Designing a binder against an Mrr domain from Methanosarcinales

The residue that stands out at this site is a tryptophan, held in a loop at the edge of a greasy sheet. The target is a restriction endonuclease type IV Mrr domain-containing protein from Methanosarcinales, and the sequence here may be one domain of it.

Target sequence: MYNTKLEKYLKDNIEFDLVGTDDNTAYIFEIKWRNKKTSYKDINNLVQKISNSEFRTQKKRVIFISKSGYTQSALESAGQHEVELLNRHMKKVTIQDS

The binder is a 92-residue helical minibinder.

Starting binder sequence: MKKKSAKEIKKSLSKIFSSDDPDLAALAEALESLAEVVKDKPDFSKGLRIIASELKKEAKKKKKKDKKKRRAFLFAIALALFALIAVGDFSQ

Predicted complex (target, then binder):
Amino acid sequence: MYNTKLEKYLKDNIEFDLVGTDDNTAYIFEIKWRNKKTSYKDINNLVQKISNSEFRTQKKRVIFISKSGYTQSALESAGQHEVELLNRHMKKVTIQDS
Amino acid sequence: MKKKSAKEIKKSLSKIFSSDDPDLAALAEALESLAEVVKDKPDFSKGLRIIASELKKEAKKKKKKDKKKRRAFLFAIALALFALIAVGDFSQ
């Protein structure tokens, strides 16, 4: 049985583009829809926001979507912090030895 | 009978998001198609249709740099992705 809630999240000056809940798992979405690659700073900012939020210790999937892709350092940071990275085609991007 | 699969809808969304000027009306139609696919999850299906309706309204407005347009578009991306995850089609 799924308890699905989807909403823009704003609490204590922490904002996420979308938070959903499915089967006790929080799904946290961050979207950068611009003509600039997503950098490690963008990834680290999301991680820091989550660490300061109620989702800090909750079971979660952290999903980043970037129109223009990711820098190599963003790929490395996402790997370290278990952030799933998607491109504009909603396809997963990894740092596997491409 | 509508026969669009989640896979076909994902392909349509990919084309919409490949554009530098995404067609909000086409995105709304894709969300409506997703709502039909996930109709066994009524709250989710309803949410998809509400956002699709919002996108159609924003698509008709001539005002461009509108915070509402951007919010609806970004919300639609996340919602579409979440719907694809819910049907188990995304990770495969």

The tryptophan is Trp33. Beside it, target strands offer Leu6, Leu18, Phe29, Ile31, Ile65 and Leu86, with the acids Glu7, Asp17 and Asp22 among them. A second loop carries Arg88, His89 and Met90, followed by two lysines. The starting binder lays its helix 4 across the sheet, with Phe82 covering the widest patch. Its helix 1 meets the second loop, where Leu13 and Phe17 touch Met90 and Ser14 hydrogen-bonds to His89.

Everything below, structures and outcomes alike, comes from computation; the changes in binding are predictions, and nobody has measured them. Each design is compared with the running best, which at first is the starting binder.

Design 1. L84K, on helix 4, is predicted to destabilize the complex severely, so the starting binder remains the running best. The original Leu84 packs against the target's Met90. With lysine there, the model no longer settles on a clear placement, so no new contacts can be read. A likely reason is that a charged side chain is a poor partner for the greasy methionine.

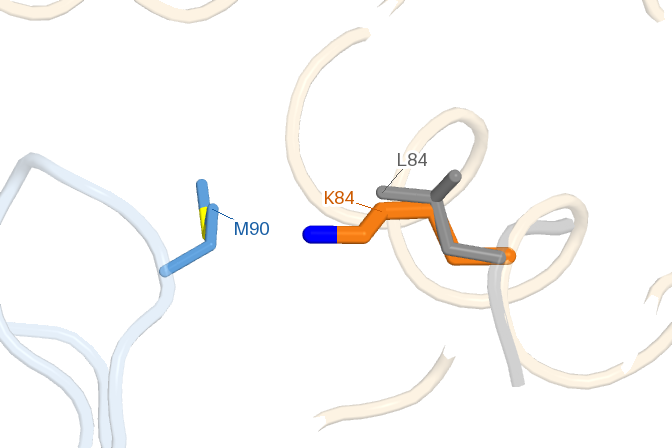
Close-up of L84K, with the old side chain gray, the new one orange and the target's Met90 blue. Dashes in these pictures mark polar contacts in a single prediction; the text follows the consensus of the predictions, so the two can differ.

Design 2. F17E puts an acid on helix 1 and is predicted to be very harmful; it is not carried forward. Phe17 rests on the target's Trp33 and Met90, while its backbone hydrogen-bonds to Arg88. The model of the glutamate version is too uncertain to show what replaces this. Glutamate probably fails because it gives two greasy partners a charge in place of a hydrophobic surface.

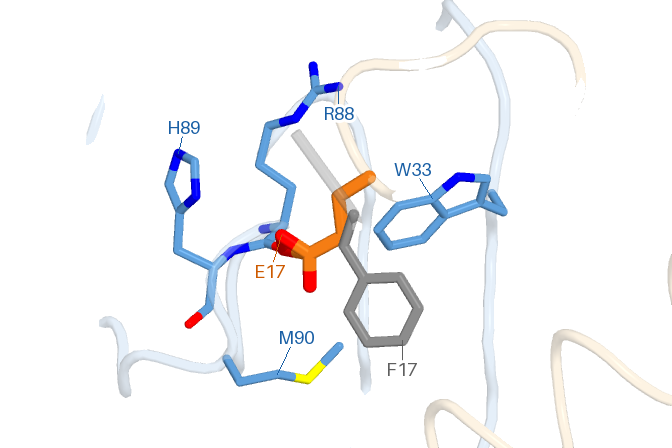
Close-up of F17E with the target's Trp33, Arg88, His89 and Met90.

Design 3. L84A returns to helix 4, this time without adding charge, and is predicted to bind far worse. The running best keeps its leucine. Leu84 has one packing partner on the target, Met90, and the alanine model gives no dependable contact in exchange. Alanine is still nonpolar, so the probable problem is size: the side chain is too short to fill the space leucine fills.

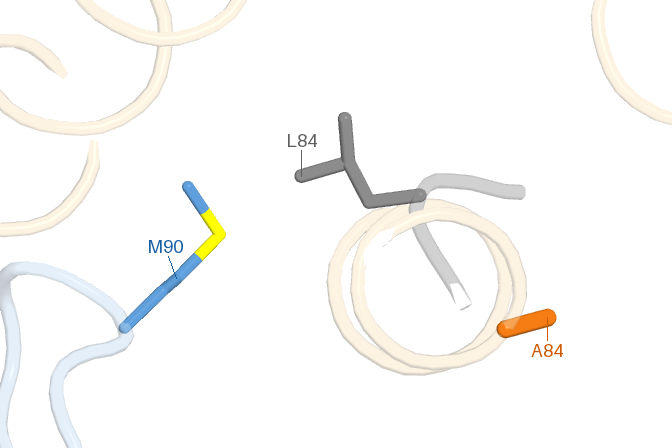
Close-up of L84A, laid onto the earlier design's pose, with the target's Met90.

Design 4. F82V trims the large aromatic on helix 4. It is predicted to destabilize the complex strongly, and the running best is unchanged. Phe82 is the broadest contact in the starting binder, packing on the target's Thr4, Leu6, Gly20, Thr21, Asp22, Tyr27 and Phe29. No reliable arrangement emerges with valine. Valine is greasy too, but it is much smaller and has no ring, so it likely cannot cover the same patch.

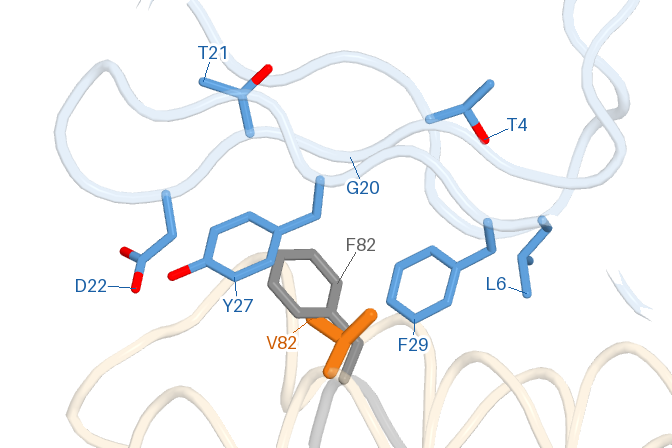
Close-up of F82V with the target's Thr4, Leu6, Gly20, Thr21, Asp22, Tyr27 and Phe29.

Design 5. L13F enlarges a helix 1 side chain and is predicted to be very harmful, so Leu13 stays. In the running best, Leu13 packs on the target's Met90. Phenylalanine is just as hydrophobic, yet the model loses a clear binding position. The space beside Met90 may simply be too tight for a ring.

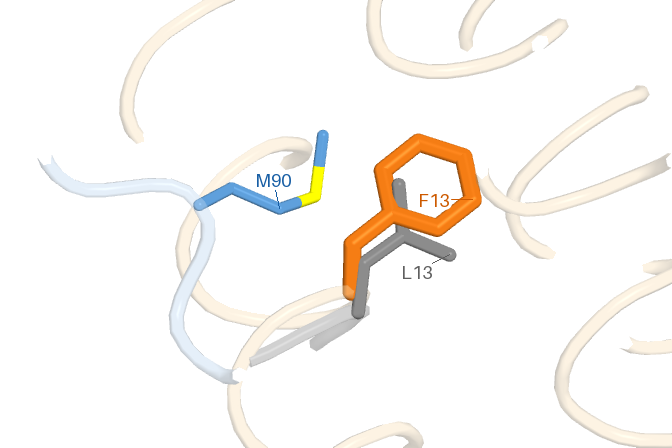
Close-up of L13F with the target's Met90.

Design 6. P22L, in a binder loop, is predicted to bind far worse, and the proline is kept. Pro22 has no lasting contact with the target, so nothing obvious is lost at the interface, and the leucine model is too unsure to show anything new. The contacts do not explain this result. Proline stiffens a chain, so the loop's shape may matter, but that is only a guess.

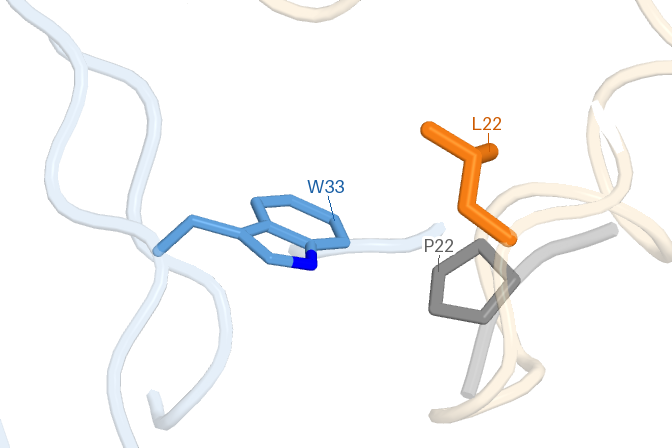
Close-up of P22L with the target's Trp33.

Design 7. L74F, on helix 4, is predicted to destabilize the complex severely and is dropped. Leu74 lies against the target's Ile31 and Trp33, which might seem good company for another aromatic. The model nevertheless finds no position it can trust. One possibility is that a rigid ring fits less easily here than a flexible side chain.

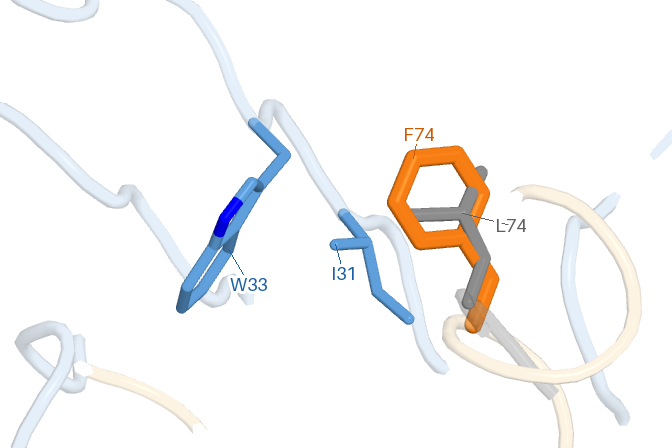
Close-up of L74F with the target's Ile31 and Trp33.

Design 8. F17L swaps the helix 1 aromatic for a smaller greasy residue, and it is predicted to bind better. It becomes the running best. Leu17 keeps everything Phe17 had: packing on the target's Trp33 and Met90, and the backbone hydrogen bond to Arg88. Elsewhere, the binder's Phe82 gives up its contact with Asp22. The contact list therefore does not show where the gain comes from, though it does suggest that this position needs a hydrophobic side chain more than a ring.

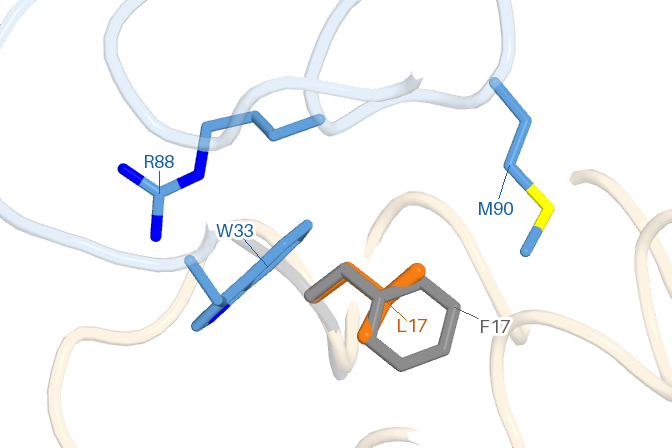
Close-up of F17L with the target's Trp33, Arg88 and Met90.

Design 9. D43E lengthens an acid on helix 3 and is predicted to be harmless, with no real change in binding. The running best keeps aspartate. Asp43 has no lasting contact with the target, and Glu43 only grazes Asn3. The charge is the same and the new touch is slight, which fits the flat result.

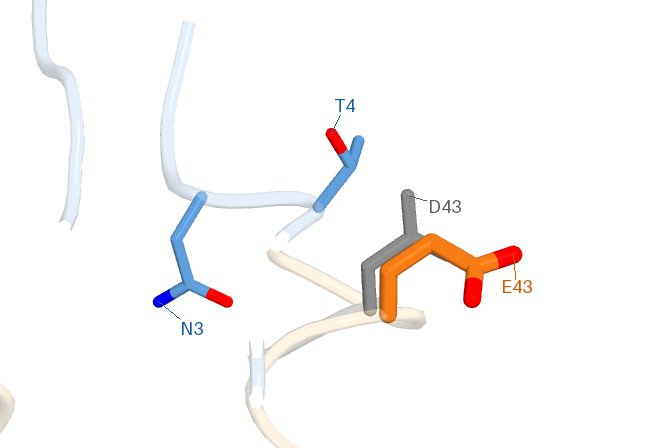
Close-up of D43E with the target's Asn3 and Thr4.

Design 10. L13Y brings a ring to position 13 again, now with a hydroxyl, and is predicted to be very harmful. Leucine stays in the running best. Its partner is still the target's Met90, and the tyrosine model offers no trustworthy replacement for that contact. As with phenylalanine, the size of the ring is the likeliest trouble.

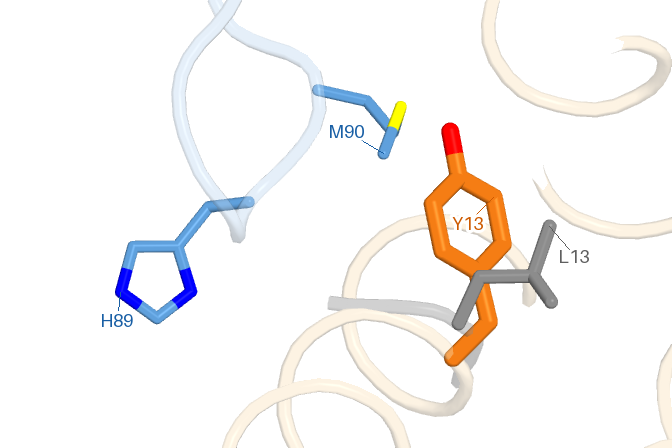
Close-up of L13Y with the target's His89 and Met90.

Design 11. I77F, near the middle of helix 4, is predicted to destabilize the complex severely, and isoleucine is retained. Ile77 packs between the target's Trp33 and Ile65. The phenylalanine version has no well-defined pose. Since the new residue is also greasy, the fault is more likely its bulk or its flat shape than its polarity.

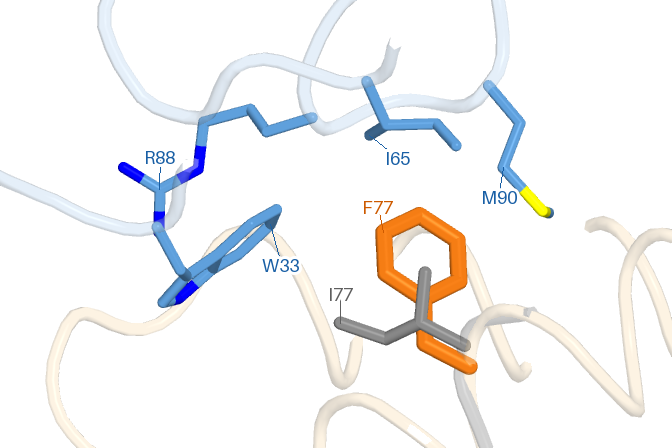
Close-up of I77F with the target's Trp33, Ile65, Arg88 and Met90.

Design 12. S14Q, on helix 1, is predicted to stabilize the complex, and it joins F17L in the running best. Ser14 packs on the target's His89 and hydrogen-bonds to it. Gln14 still packs there, but its side chain now hydrogen-bonds to the backbone of His89. Glutamine's extra length probably makes that reach possible. Contacts also shift farther away: Phe44, Leu79 and Phe82 leave Leu6, while Ile50 moves onto Leu6, Lys41 onto Tyr2 and Ile77 onto Ile31.

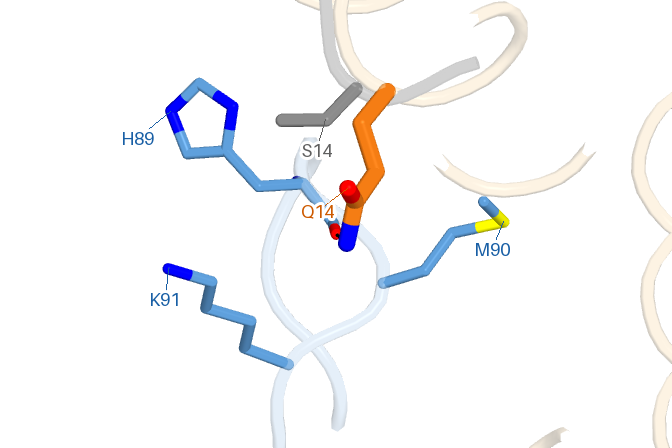
Close-up of S14Q with the target's His89, Met90 and Lys91.

Design 13. L81V makes a helix 4 side chain slightly smaller. The change is predicted to be helpful and is carried forward. Val81 touches the same target residues as Leu81 did: Phe29, Ile65, Leu86 and Met90. Around it, the backbones of binder Asp43 and Gly47 gain hydrogen bonds to Tyr2, and Leu79 packs on Tyr2, while Lys41 leaves Tyr2 and Ile85 leaves Phe29. The smaller side chain may let the helix sit a little differently, though the contacts do not prove it.

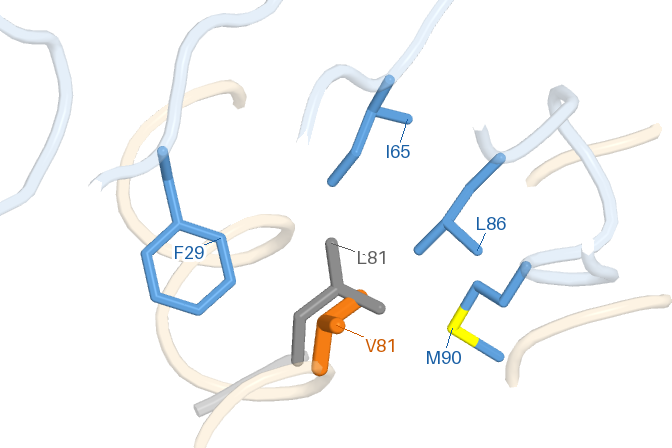
Close-up of L81V with the target's Phe29, Ile65, Leu86 and Met90.

Design 14. F82M replaces the helix 4 aromatic with a long, flexible side chain and is predicted to bind worse, so Phe82 stays. In the running best, Phe82 packs on the target's Gly20, Asp22, Tyr27 and Phe29. Met82 keeps the two aromatics and adds Leu6, but loses Gly20 and Asp22. The Tyr2 hydrogen bonds from Asp43 and Gly47 disappear too, as does Leu74's packing on Trp33. Methionine is greasy but has no ring, and it probably covers this patch less fully.

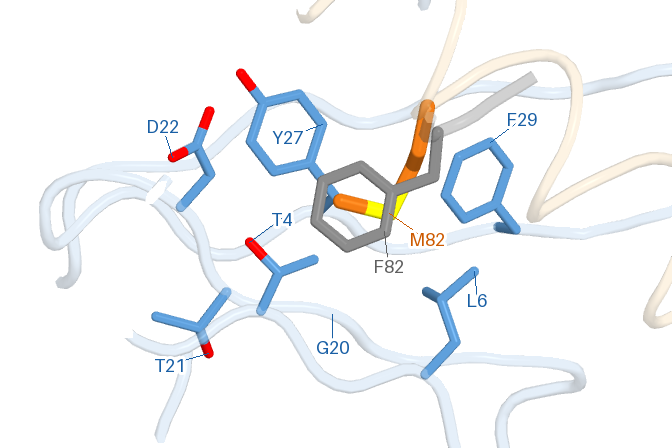
Close-up of F82M with the target's Thr4, Leu6, Gly20, Thr21, Asp22, Tyr27 and Phe29.

Design 15. L79R places a positive charge on helix 4. It is predicted to destabilize the complex, and the running best keeps leucine. Leu79 packs on the target's Tyr2 and Leu18. Arg79 instead packs on Leu6, and its side chain hydrogen-bonds to that residue's backbone. Meanwhile the Tyr2 hydrogen bonds from Asp43 and Gly47 are lost, along with Val81's contact with Ile65. The new hydrogen bond apparently does not repay the cost of putting a charge in a greasy spot.

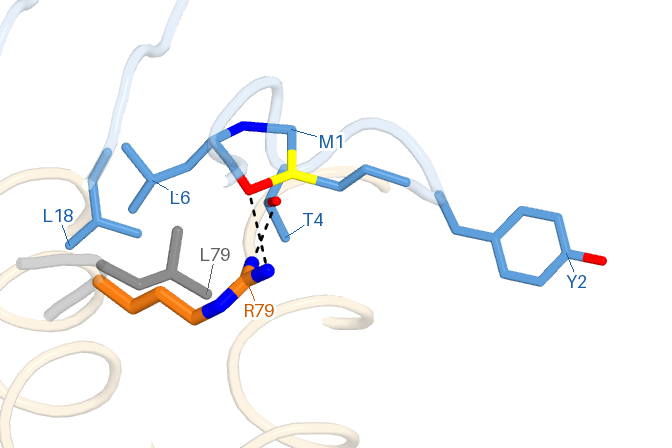
Close-up of L79R with the target's Met1, Tyr2, Thr4, Leu6 and Leu18.

Design 16. K41R/D43V/L74R/F90L makes four changes at once, and together they are predicted to bind better; all four enter the running best. In a loop, Lys41 barely reaches the target's Asp22, whereas Arg41 forms a salt bridge with it and packs on Tyr2. On helix 3, Asp43 gives up its backbone hydrogen bond to Tyr2, and Val43 packs on Thr4 and Leu6. On helix 4, Leu74 trades Trp33 for Asp17: Arg74 forms a salt bridge with that acid and still packs on Ile31. Near the end of the chain, Leu90 keeps Met90 but loses Leu86. Pairing arginines with acids is sensible chemistry, but this design cannot say which change brings the gain.

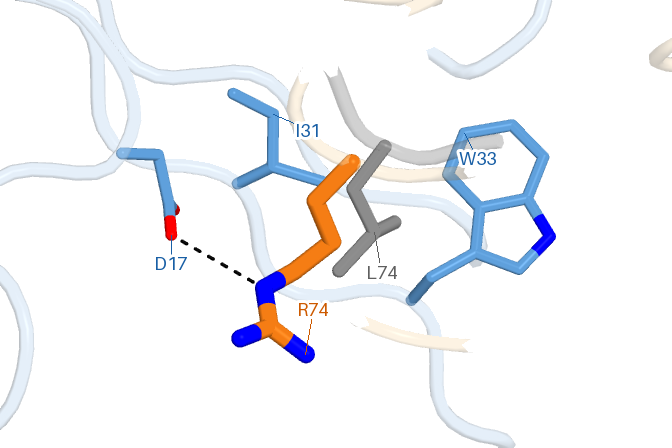
Close-up of L74R, one of the four changes, with the target's Asp17, Ile31 and Trp33.

Design 17. R41T removes the loop arginine and is predicted to be harmless, leaving binding about the same. The running best keeps Arg41. Its salt bridge with the target's Asp22 and its packing on Tyr2 both vanish, and Thr41 makes no lasting contact. Small shifts elsewhere, such as Phe75 touching Glu7 and Phe82 touching Leu18, may offset the loss. Either way, the salt bridge appears to add little on balance.

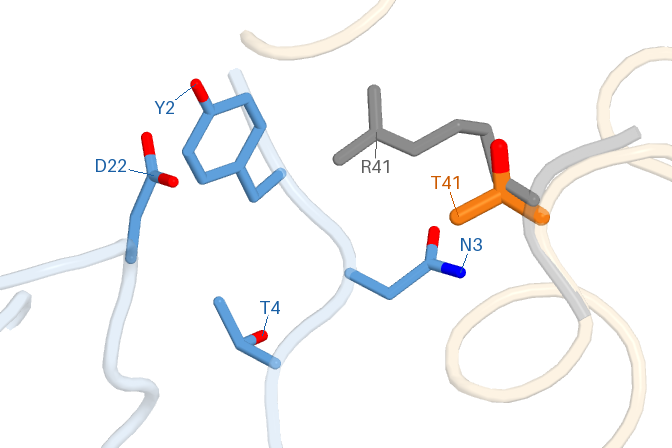
Close-up of R41T with the target's Tyr2, Asn3, Thr4 and Asp22.

Design 18. L13I/R41M/V43L/I77L exchanges mostly greasy residues for others of similar size, and is predicted to leave binding essentially unchanged. The running best stands. Ile13 still packs on the target's Met90. Met41 keeps Tyr2 but loses the salt bridge with Asp22, and Leu43 keeps Thr4 but not Leu6. Leu77 holds Trp33 and Ile65 and adds Ile31 and Met90. Similar side chains making similar contacts would fit a neutral result, though opposing effects could be hidden in the group.

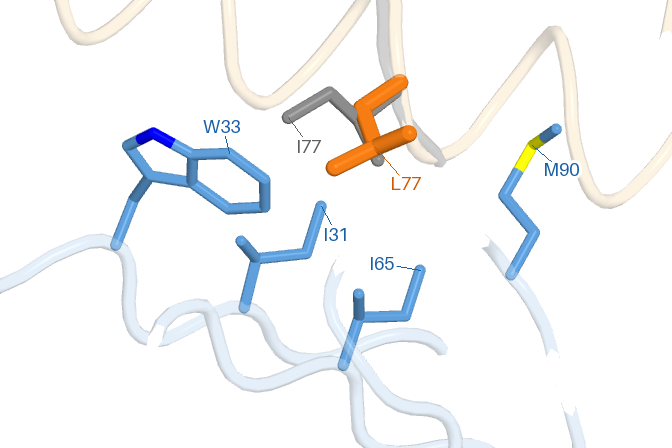
Close-up of I77L, one of the four changes, with the target's Ile31, Trp33, Ile65 and Met90.

The overall best is therefore design 16, which carries F17L, S14Q, L81V, K41R, D43V, L74R and F90L. It is predicted to bind far better than the starting binder, and its modelled interface is confident.

Final binder sequence: MKKKSAKEIKKSLQKILSSDDPDLAALAEALESLAEVVKDRPVFSKGLRIIASELKKEAKKKKKKDKKKRRAFRFAIALAVFALIAVGDLSQ

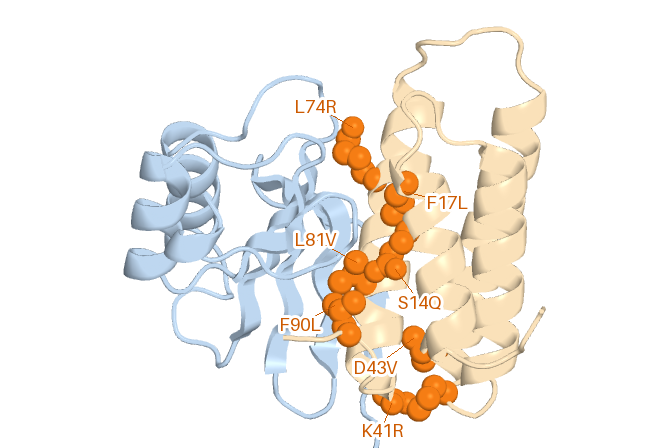
The whole final complex, with the target pale blue, the binder pale orange and the side chains that differ from the start shown as orange spheres.

What does this target want from a binder? The predictions favor a greasy helix 4 across the sheet, fitted with care. Position 82 wants phenylalanine over Tyr27 and Phe29, since both valine and methionine do worse. Position 84 wants leucine against Met90, as neither a charge nor a small alanine serves. Position 79 favors leucine over arginine. At 81, valine is preferred to leucine, and at 77 isoleucine suits the space by Trp33 and Ile65. Leucine may do there too, but it was tried only within a group, while phenylalanine fares very badly.

On helix 1, position 13 wants a compact greasy residue beside Met90, not a ring. Position 17 favors leucine over phenylalanine and rejects glutamate, and position 14 favors glutamine, whose side chain can reach the backbone of His89.

Charge is best kept for places where the target has an acid to meet it. Arg74 beside Asp17 is the promising example, though it arrived with three other changes and its own share is unknown. Arg41 beside Asp22 looks dispensable. Valine at 43 and leucine at 90 belong to the same successful group, so they are reasonable choices, not proven ones. Avoid charges against Met90 or the greasy strands, avoid added rings at 13, 74 and 77, and leave Pro22 alone, even though its contacts do not reveal why it matters.